# Sequence variants of a nanobody against a mycobacterial YbaB/EbfC protein

The target was a Mycobacterium protein of the YbaB/EbfC DNA-binding family.

Target sequence: MTDDDSADLVGLANLLDRVAGEARSEGGLVEVKVDSRGRVTDVWLDDRVSRVPADQLAEAIAEVCGAAFNDRLDRLAEVISDYDRTHGLANGVLDHLHAAVDRLR

Starting nanobody: EVQLVESGGGLVQPGRSLTLSCAASGFTSDINYMGWYRQAPGKQRELVAAIIGPLPHYADSVKGRFTISRDNAKNSIYLQMNSLRPEDTALYYCAAEPSGNEEYEYWGQGTQVTVSS

A model of the two together, with the target as the first chain:
């Protein structure tokens, strides 16, 4: 038997599991996607990356990976806020969960 | 057959530490919520700590003293309990909710933690 507080957290957990992040480089030559657990799932490179020195391309990929991870964190925070608005999380829970997201940054 | 098995409880002096373990088996889908609850005699069961998707969450009474962690390879969660106090005395339960199955919540049988001089 689930009480109301536990049911709210379980519902939220299911929504958070579906959150993913993505980002693109300036110029659109690199795109990265991360899954709900923060793992990189896709790296896409435009054919024109052949014109970019390898070290600059590697740096751009690393930067876009970080941006995709942060995009995921921003989306986690949005889902938590939207969930609180529609379901009403118990007192203090919203702030605690937002702090938990911030610690992952 | 789905099972949650708690371990690690015991009798300890105030200020000491314990680590609780909960091993989950028999689940066929991902587990998006796992948590620790406790119930002291004469009191309602209360949430102690949970992993909610990728995020840990703690009750105010244990924040800063307890740490929840997860080992996905073993389908296990742990509760590191530091600076134990007599008011932490309770029967501690593990609970889990598999992804996409809102009708079923699974509970262990509990492990006793007693904090006394």
């Amino acid at each position: 038997m689930t009480d109301d507080d536990s049911a709210d957290l379980v519902g939220l957990a299911n929504l958070l599991d579906r959150v993913a992040g993505e980002a693109r480089s300036e110029g659109g030559l690199v795109e990265v996607k991360v899954d709900s657990r923060g793992r990189v799932t896709d790296v896409w490179l435009d054919d024109r990356v052949s014109r970019v020195p390898a070290d600059q391309l590697a740096e751009a990929i690393a930067e876009v990976c970080g941006a995709a991870f942060n995009d995921r964190l921003d989306r986690l925070a949005e889902v938590i806020s939207d969930y609180d608005r529609t379901h009403g999380l118990a007192n203090g829970v919203l702030d605690h969960l937002h702090a938990a997201v911030d610690r992952l940054r | 057959e789905v099972q949650l098995v708690e371990s690690g409880g015991g009798l300890v002096q105030p200020g000491r530490s314990l680590t609780l373990s909960c091993a989950a088996s028999g689940f066929t889908s991902d587990i998006n919520y796992m948590g620790w609850y406790r119930q002291a005699p004469g009191k309602q069961r209360e949430l102690v700590a949970a992993i909610i998707g990728p995020l840990p969450h703690y009750a105010d009474s244990v924040k800063g003293r307890f740490t929840i962690s997860r080992d996905n390879a073993k389908n296990s969660i742990y509760l590191q309990m530091n600076s134990l106090r007599p008011e932490d005395t309770a029967l501690y339960y593990c609970a889990a909710e598999p992804s996409g199955n809102e009708e079923y919540e699974y509970w262990g049988q509990g492990t006793q933690v007693t904090v006394s001089s």

Residues were numbered sequentially along each chain, not by an antibody scheme. The site on the target was largely helical and hydrophobic, comprising one face of the stretch from Ser6 to Asp17, Leu76 and residues from Val93 onward, with Ser36 and Arg37 in a neighbouring loop. All structures were computed, and the consequences of each replacement were deduced from how a predictive model rated the interface, not from measurement.

1. The first mutant carried Y33F in CDR1, where the tyrosine lay against target Leu9, Val10 and Ala13. The replacement was predicted to be tolerated, and the starting design remained the running best. Phenylalanine touched the same residues, suggesting that the hydroxyl contributed little.

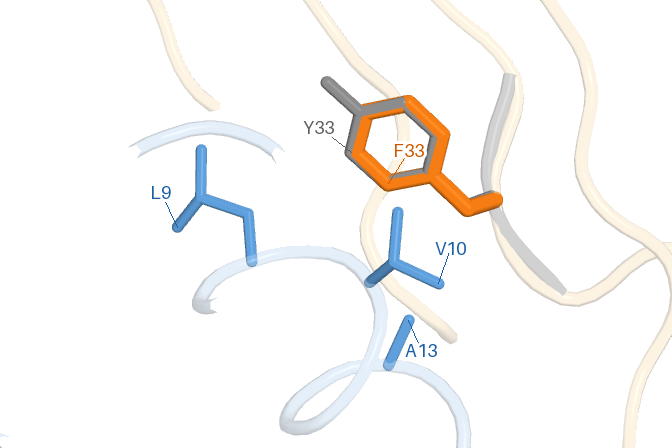
Y33F beside target Leu9, Val10 and Ala13, with the old side chain in gray, the new one in orange and target residues in blue. Throughout, dashed lines are the polar contacts of just the one model drawn; the text follows the consensus of the predictions, so the two can differ.

2. P54Y and H57R were combined in CDR2, where Pro54 touched target Leu16 and Leu76, and His57 touched target Val93. Predicted affinity was far lower. The nanobody could not be placed reliably, so neither replacement could be singled out as the cause.

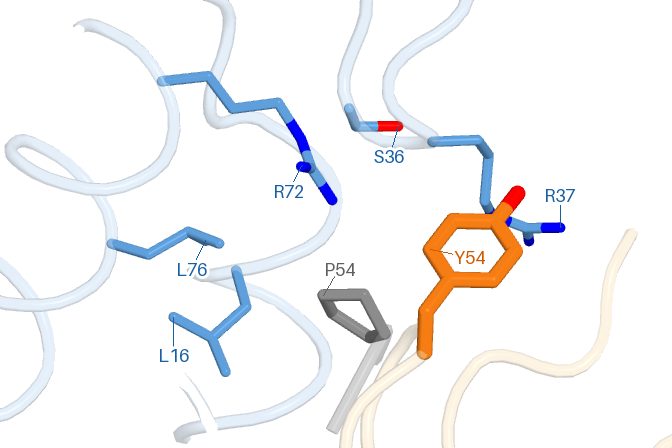
P54Y superimposed on the earlier design's pose, near target Leu16, Arg37 and Leu76.

3. G53V and Y58F altered CDR2 residues that only grazed target Ala13 and His96, respectively. This mutant was predicted to bind far worse. No dependable complex emerged, and the faint original contacts did not explain the loss.

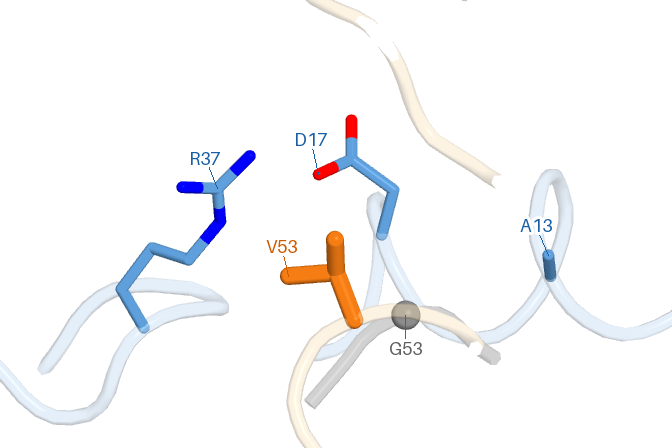
G53V overlaid on the earlier design's pose, with target Ala13, Asp17 and Arg37.

4. I52L exchanged the CDR2 isoleucine resting on target Leu9, Leu12 and Ala13 for its isomer. The replacement was predicted to be severely damaging, and the binding geometry became uncertain. As both side chains are similarly hydrophobic, this patch probably depended on the β-branched shape of isoleucine.

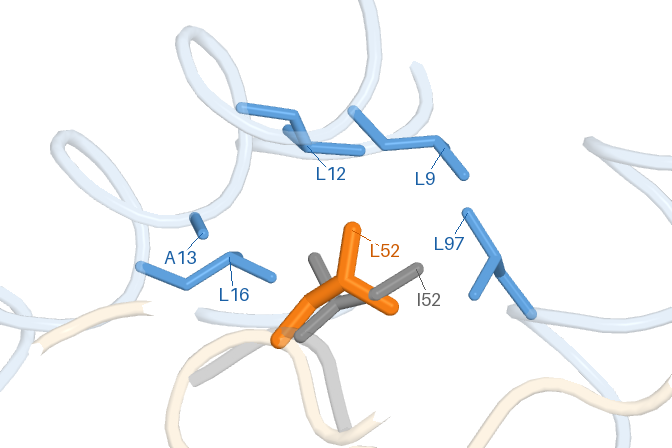
I52L among target Leu9, Leu12, Ala13, Leu16 and Leu97.

5. E97M replaced a CDR3 glutamate that lay against target Val10. The mutant was predicted to bind better and became the running best. Methionine kept that contact, while binder Pro54 gained contacts with target Ser36 and Arg37. A flexible nonpolar chain may have fitted the valine better than glutamate did, although charge need not have been the reason.

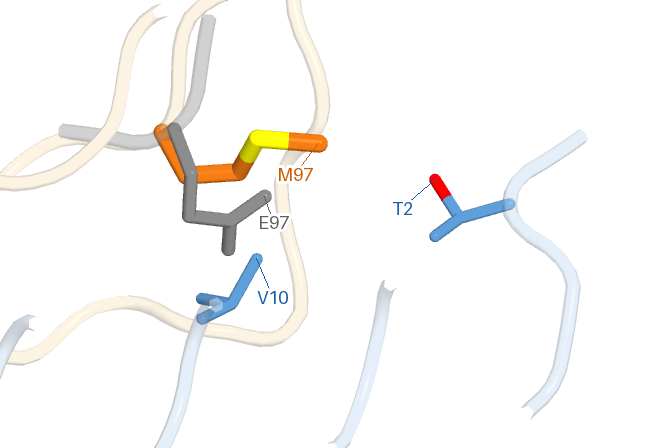
E97M with target Thr2 and Val10.

6. P54R replaced the proline now surrounded by target Leu16, Ser36, Arg37 and Leu76. Predicted affinity was much lower. The arginine retained only Arg37 as a partner, bringing two positive charges together; repulsion and lost hydrophobic packing probably both contributed.

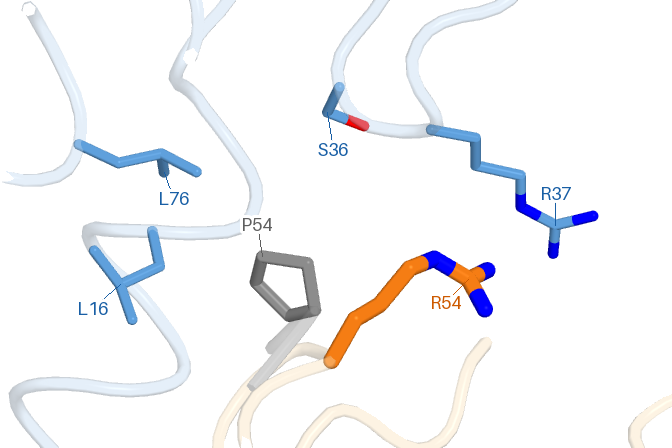
P54R with target Leu16, Ser36, Arg37 and Leu76.

7. N101Q and Y104L changed two CDR3 residues, neither of which touched the target consistently. The pair was predicted to be advantageous, and both were carried forward. The binder's Gln101 formed a backbone hydrogen bond with target Asn14 and its Leu104 reached target Val10, although its Pro54 left target Leu16. Either new contact might have helped, but their effects were not separated.

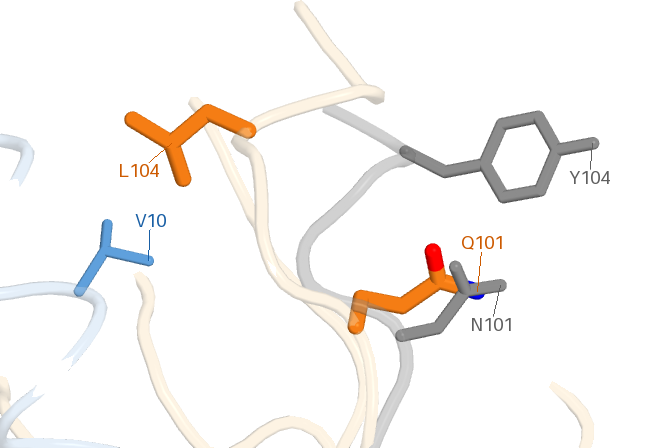
Y104L and N101Q with target Val10, the previous binder overlaid on the new pose.

8. L55R placed arginine at a CDR2 position that lay against target Ala100 and Val101. The mutant was predicted to bind much worse than the running best and yielded no trustworthy pose. A likely cause was the cost of burying a charge against a nonpolar helix face.

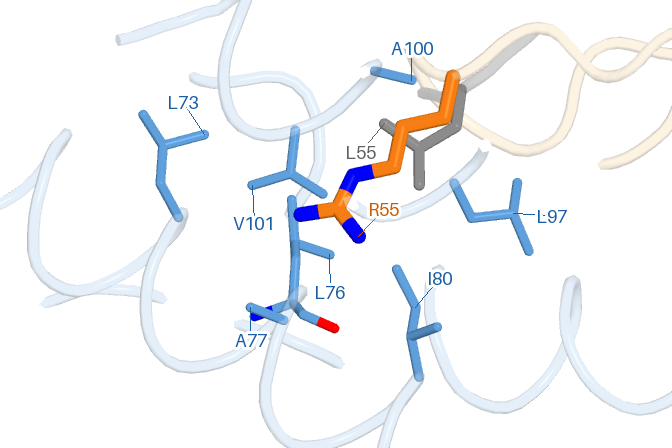
L55R superimposed on the earlier design's pose, near target Ile80, Leu97, Ala100 and Val101.

9. G53V was paired with P54N, at positions where glycine brushed target Ala13 and proline touched target Leu76. Predicted affinity was essentially unchanged, and the running best stood. Val53 packed against target Leu16, Asp17, Ser36 and Arg37, whereas Asn54 made only glancing contacts. Binder Asp30 also gained a salt bridge to target Arg37. The valine may have taken over packing from the proline, offsetting its loss.

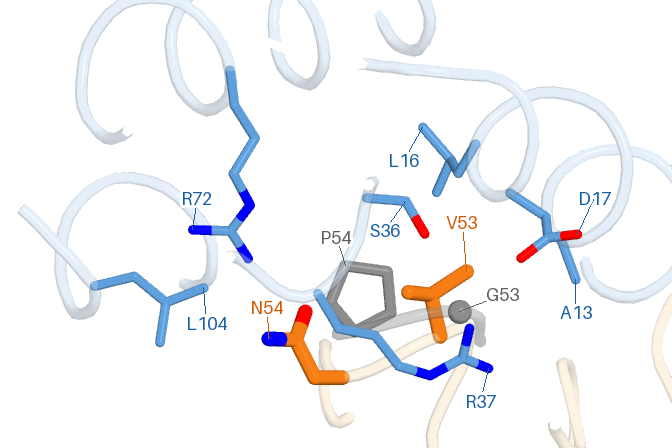
P54N and G53V with target Leu16, Asp17, Ser36 and Arg37.

10. L55I moved the branch point of the side chain contacting target Ala100 and Val101. This replacement was predicted to be damaging. Isoleucine kept Val101 but lost Ala100, and a new salt bridge from binder Asp30 to target Arg37 did not compensate. Shape thus appeared to matter here as well as hydrophobicity.

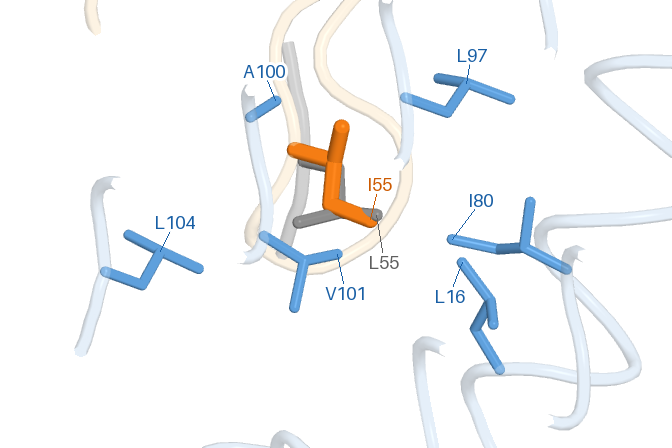
L55I with target Leu97, Ala100, Val101 and Leu104.

11. M97D put aspartate in place of the methionine lying on target Val10. It was predicted to be tolerated, though methionine stayed in the running best. Aspartate also touched Val10, so the earlier advantage over glutamate was unlikely to reflect charge removal alone. The contacts did not explain why the two acids differed.

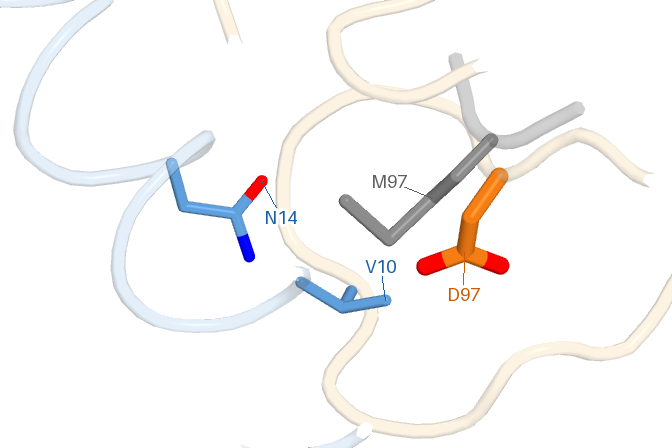
M97D with target Val10 and Asn14.

12. I31D altered a CDR1 residue that made a backbone hydrogen bond with target Arg37. Predicted affinity was lower. The bond persisted and binder Arg45 gained a salt bridge to target Asp3, although binder His57 lost target Leu9. These contacts offered no clear cause; isoleucine may have supported the loop's conformation.

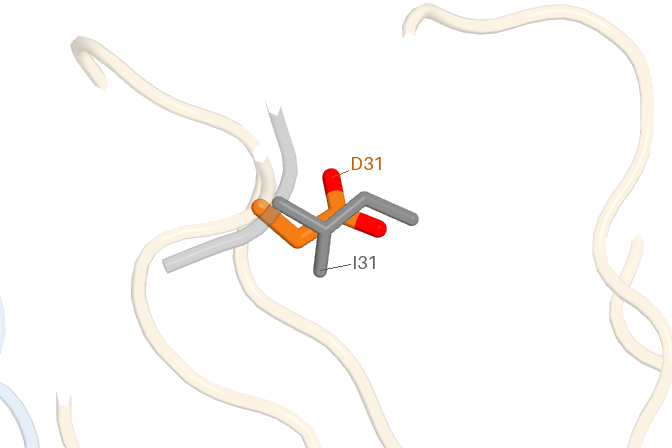
I31D, with no target residue near enough to be drawn.

13. Y33I and S99V replaced the tyrosine covering target Leu9, Val10 and Ala13 and a CDR3 serine hydrogen-bonded to target Asp17. Together they were predicted to be highly damaging. Ile33 kept the tyrosine's partners, while Val99 touched Asp17 without bonding to it. Depriving that carboxylate of a polar partner, losing the aromatic ring, or both could have been responsible.

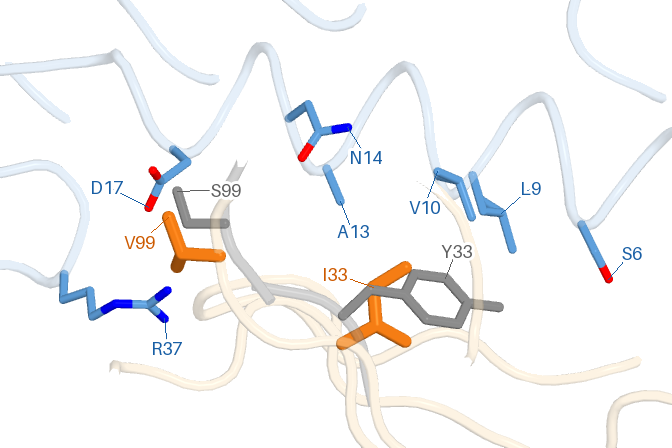
Y33I and S99V with target Leu9, Val10, Ala13 and Asp17.

14. N32P replaced a CDR1 asparagine that touched target Ala13 and Asp17 and hydrogen-bonded to target Asn14. Predicted affinity was higher, making this mutant the running best. Proline packed against all three residues. The backbone bond to target Arg37 passed from binder Ile31 to Gly53, and binder Pro54 regained target Leu16, while binder Gln101 and Leu104 lost their contacts. Proline may have stiffened CDR1 in a shape that seated CDR2 more favorably.

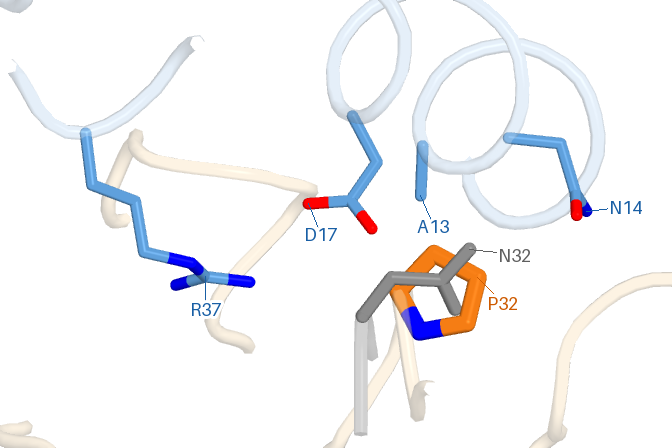
N32P with target Ala13, Asn14, Asp17 and Arg37.

15. G53Y added an aromatic side chain at the glycine now bonded through the backbone to target Arg37. The mutant was predicted to bind worse. Tyrosine leaned on Arg37 instead, the nanobody shifted, and its Pro32 lost target Ala13 and Asn14. The ring was probably too bulky for the previous arrangement.

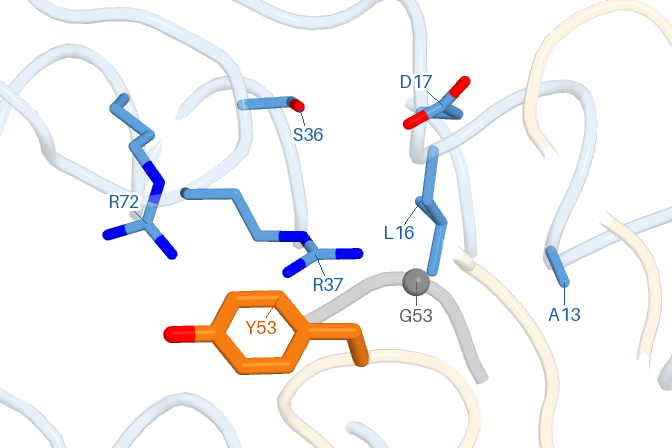
G53Y with target Ala13, Leu16, Asp17 and Arg37.

16. P54A removed the ring that contacted target Leu16, Ser36, Arg37 and Leu76. A much lower affinity was predicted. Alanine merely skimmed target Ser36 and Arg72, and binder Gly53 lost its bond to Arg37. Proline seemed both to fill this space and to orient the adjacent backbone.

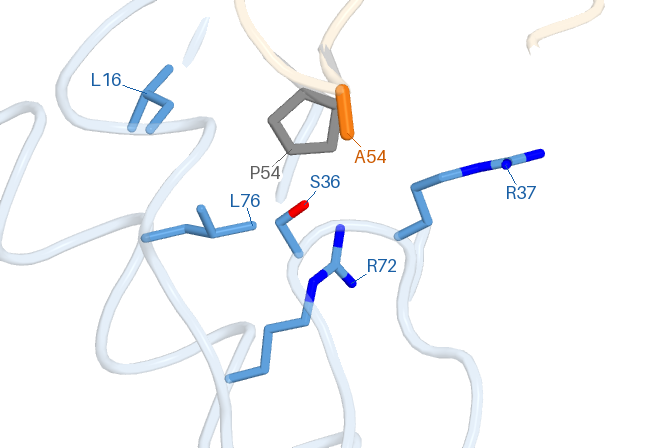
P54A with target Leu16, Ser36, Arg37, Arg72 and Leu76.

17. P32Q and H57Y replaced the proline lying on target Ala13, Asn14 and Asp17 and the histidine touching target Leu9 and Val93. The combination was predicted to bind worse. Gln32 hydrogen-bonded to Asn14 but left Ala13, and Tyr57 added target His96 and Leu97. However, binder Ile52 lost target Leu12 and binder Gly53 lost its bond to target Arg37. These losses may have outweighed the gains, though neither replacement was tested alone.

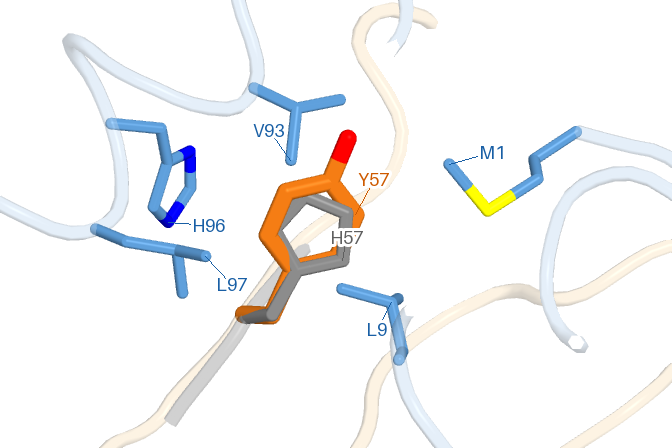
H57Y with target Leu9, Val93, His96 and Leu97.

18. P54R was tried with binder Pro32 present, again replacing the proline set against target Leu16, Ser36, Arg37 and Leu76. It was predicted to be severely damaging. Arginine touched only the like-charged Arg37, and the backbone bond from binder Gly53 disappeared, again pointing to repulsion and poorer packing.

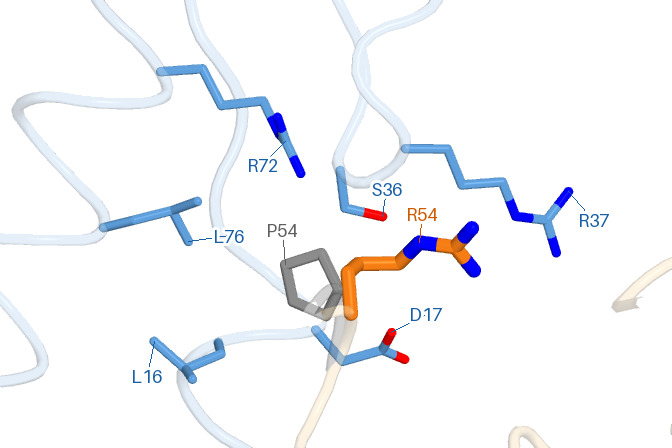
P54R with target Leu16, Asp17, Ser36, Arg37, Arg72 and Leu76.

The best design overall was mutant 14, which carried N32P, E97M, N101Q and Y104L. It was predicted to bind far better than the starting nanobody, and its interface was modelled with confidence.

Final sequence: EVQLVESGGGLVQPGRSLTLSCAASGFTSDIPYMGWYRQAPGKQRELVAAIIGPLPHYADSVKGRFTISRDNAKNSIYLQMNSLRPEDTALYYCAAMPSGQEELEYWGQGTQVTVSS

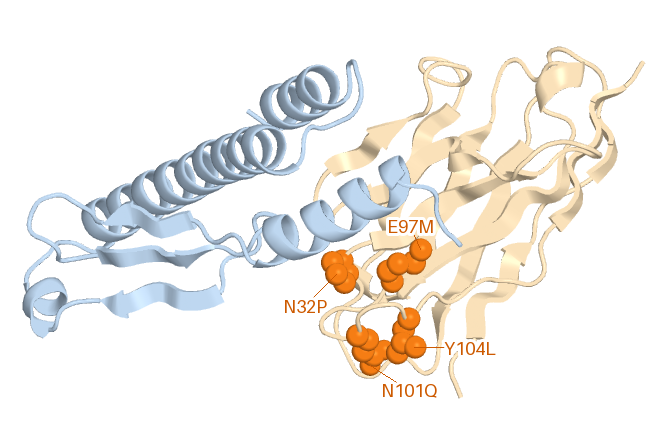
The final complex, with the target in pale blue, the binder in pale orange and side chains differing from the start as orange spheres.

The predictions favored a binder with closely fitted nonpolar side chains over the target's helices: an aromatic residue at position 33 and isoleucine at 52 against target Leu9 and Ala13, and leucine at 55 against target Leu97, Ala100 and Val101. They also favored proline at 32, and glycine followed by proline at 53 and 54 beside target Arg37, although valine with asparagine was tolerated there in an earlier background. In CDR3, methionine at 97 was preferred to glutamate but comparable to aspartate, and Gln101 and Leu104 were supported only as a pair.

The predictions disfavored arginine at binder positions 54 and 55, alanine at 54, tyrosine at 53 and aspartate at 31. Even exchanges between leucine and isoleucine at 52 or 55 lowered predicted affinity, suggesting that this surface required the matching shape as well as hydrophobic character.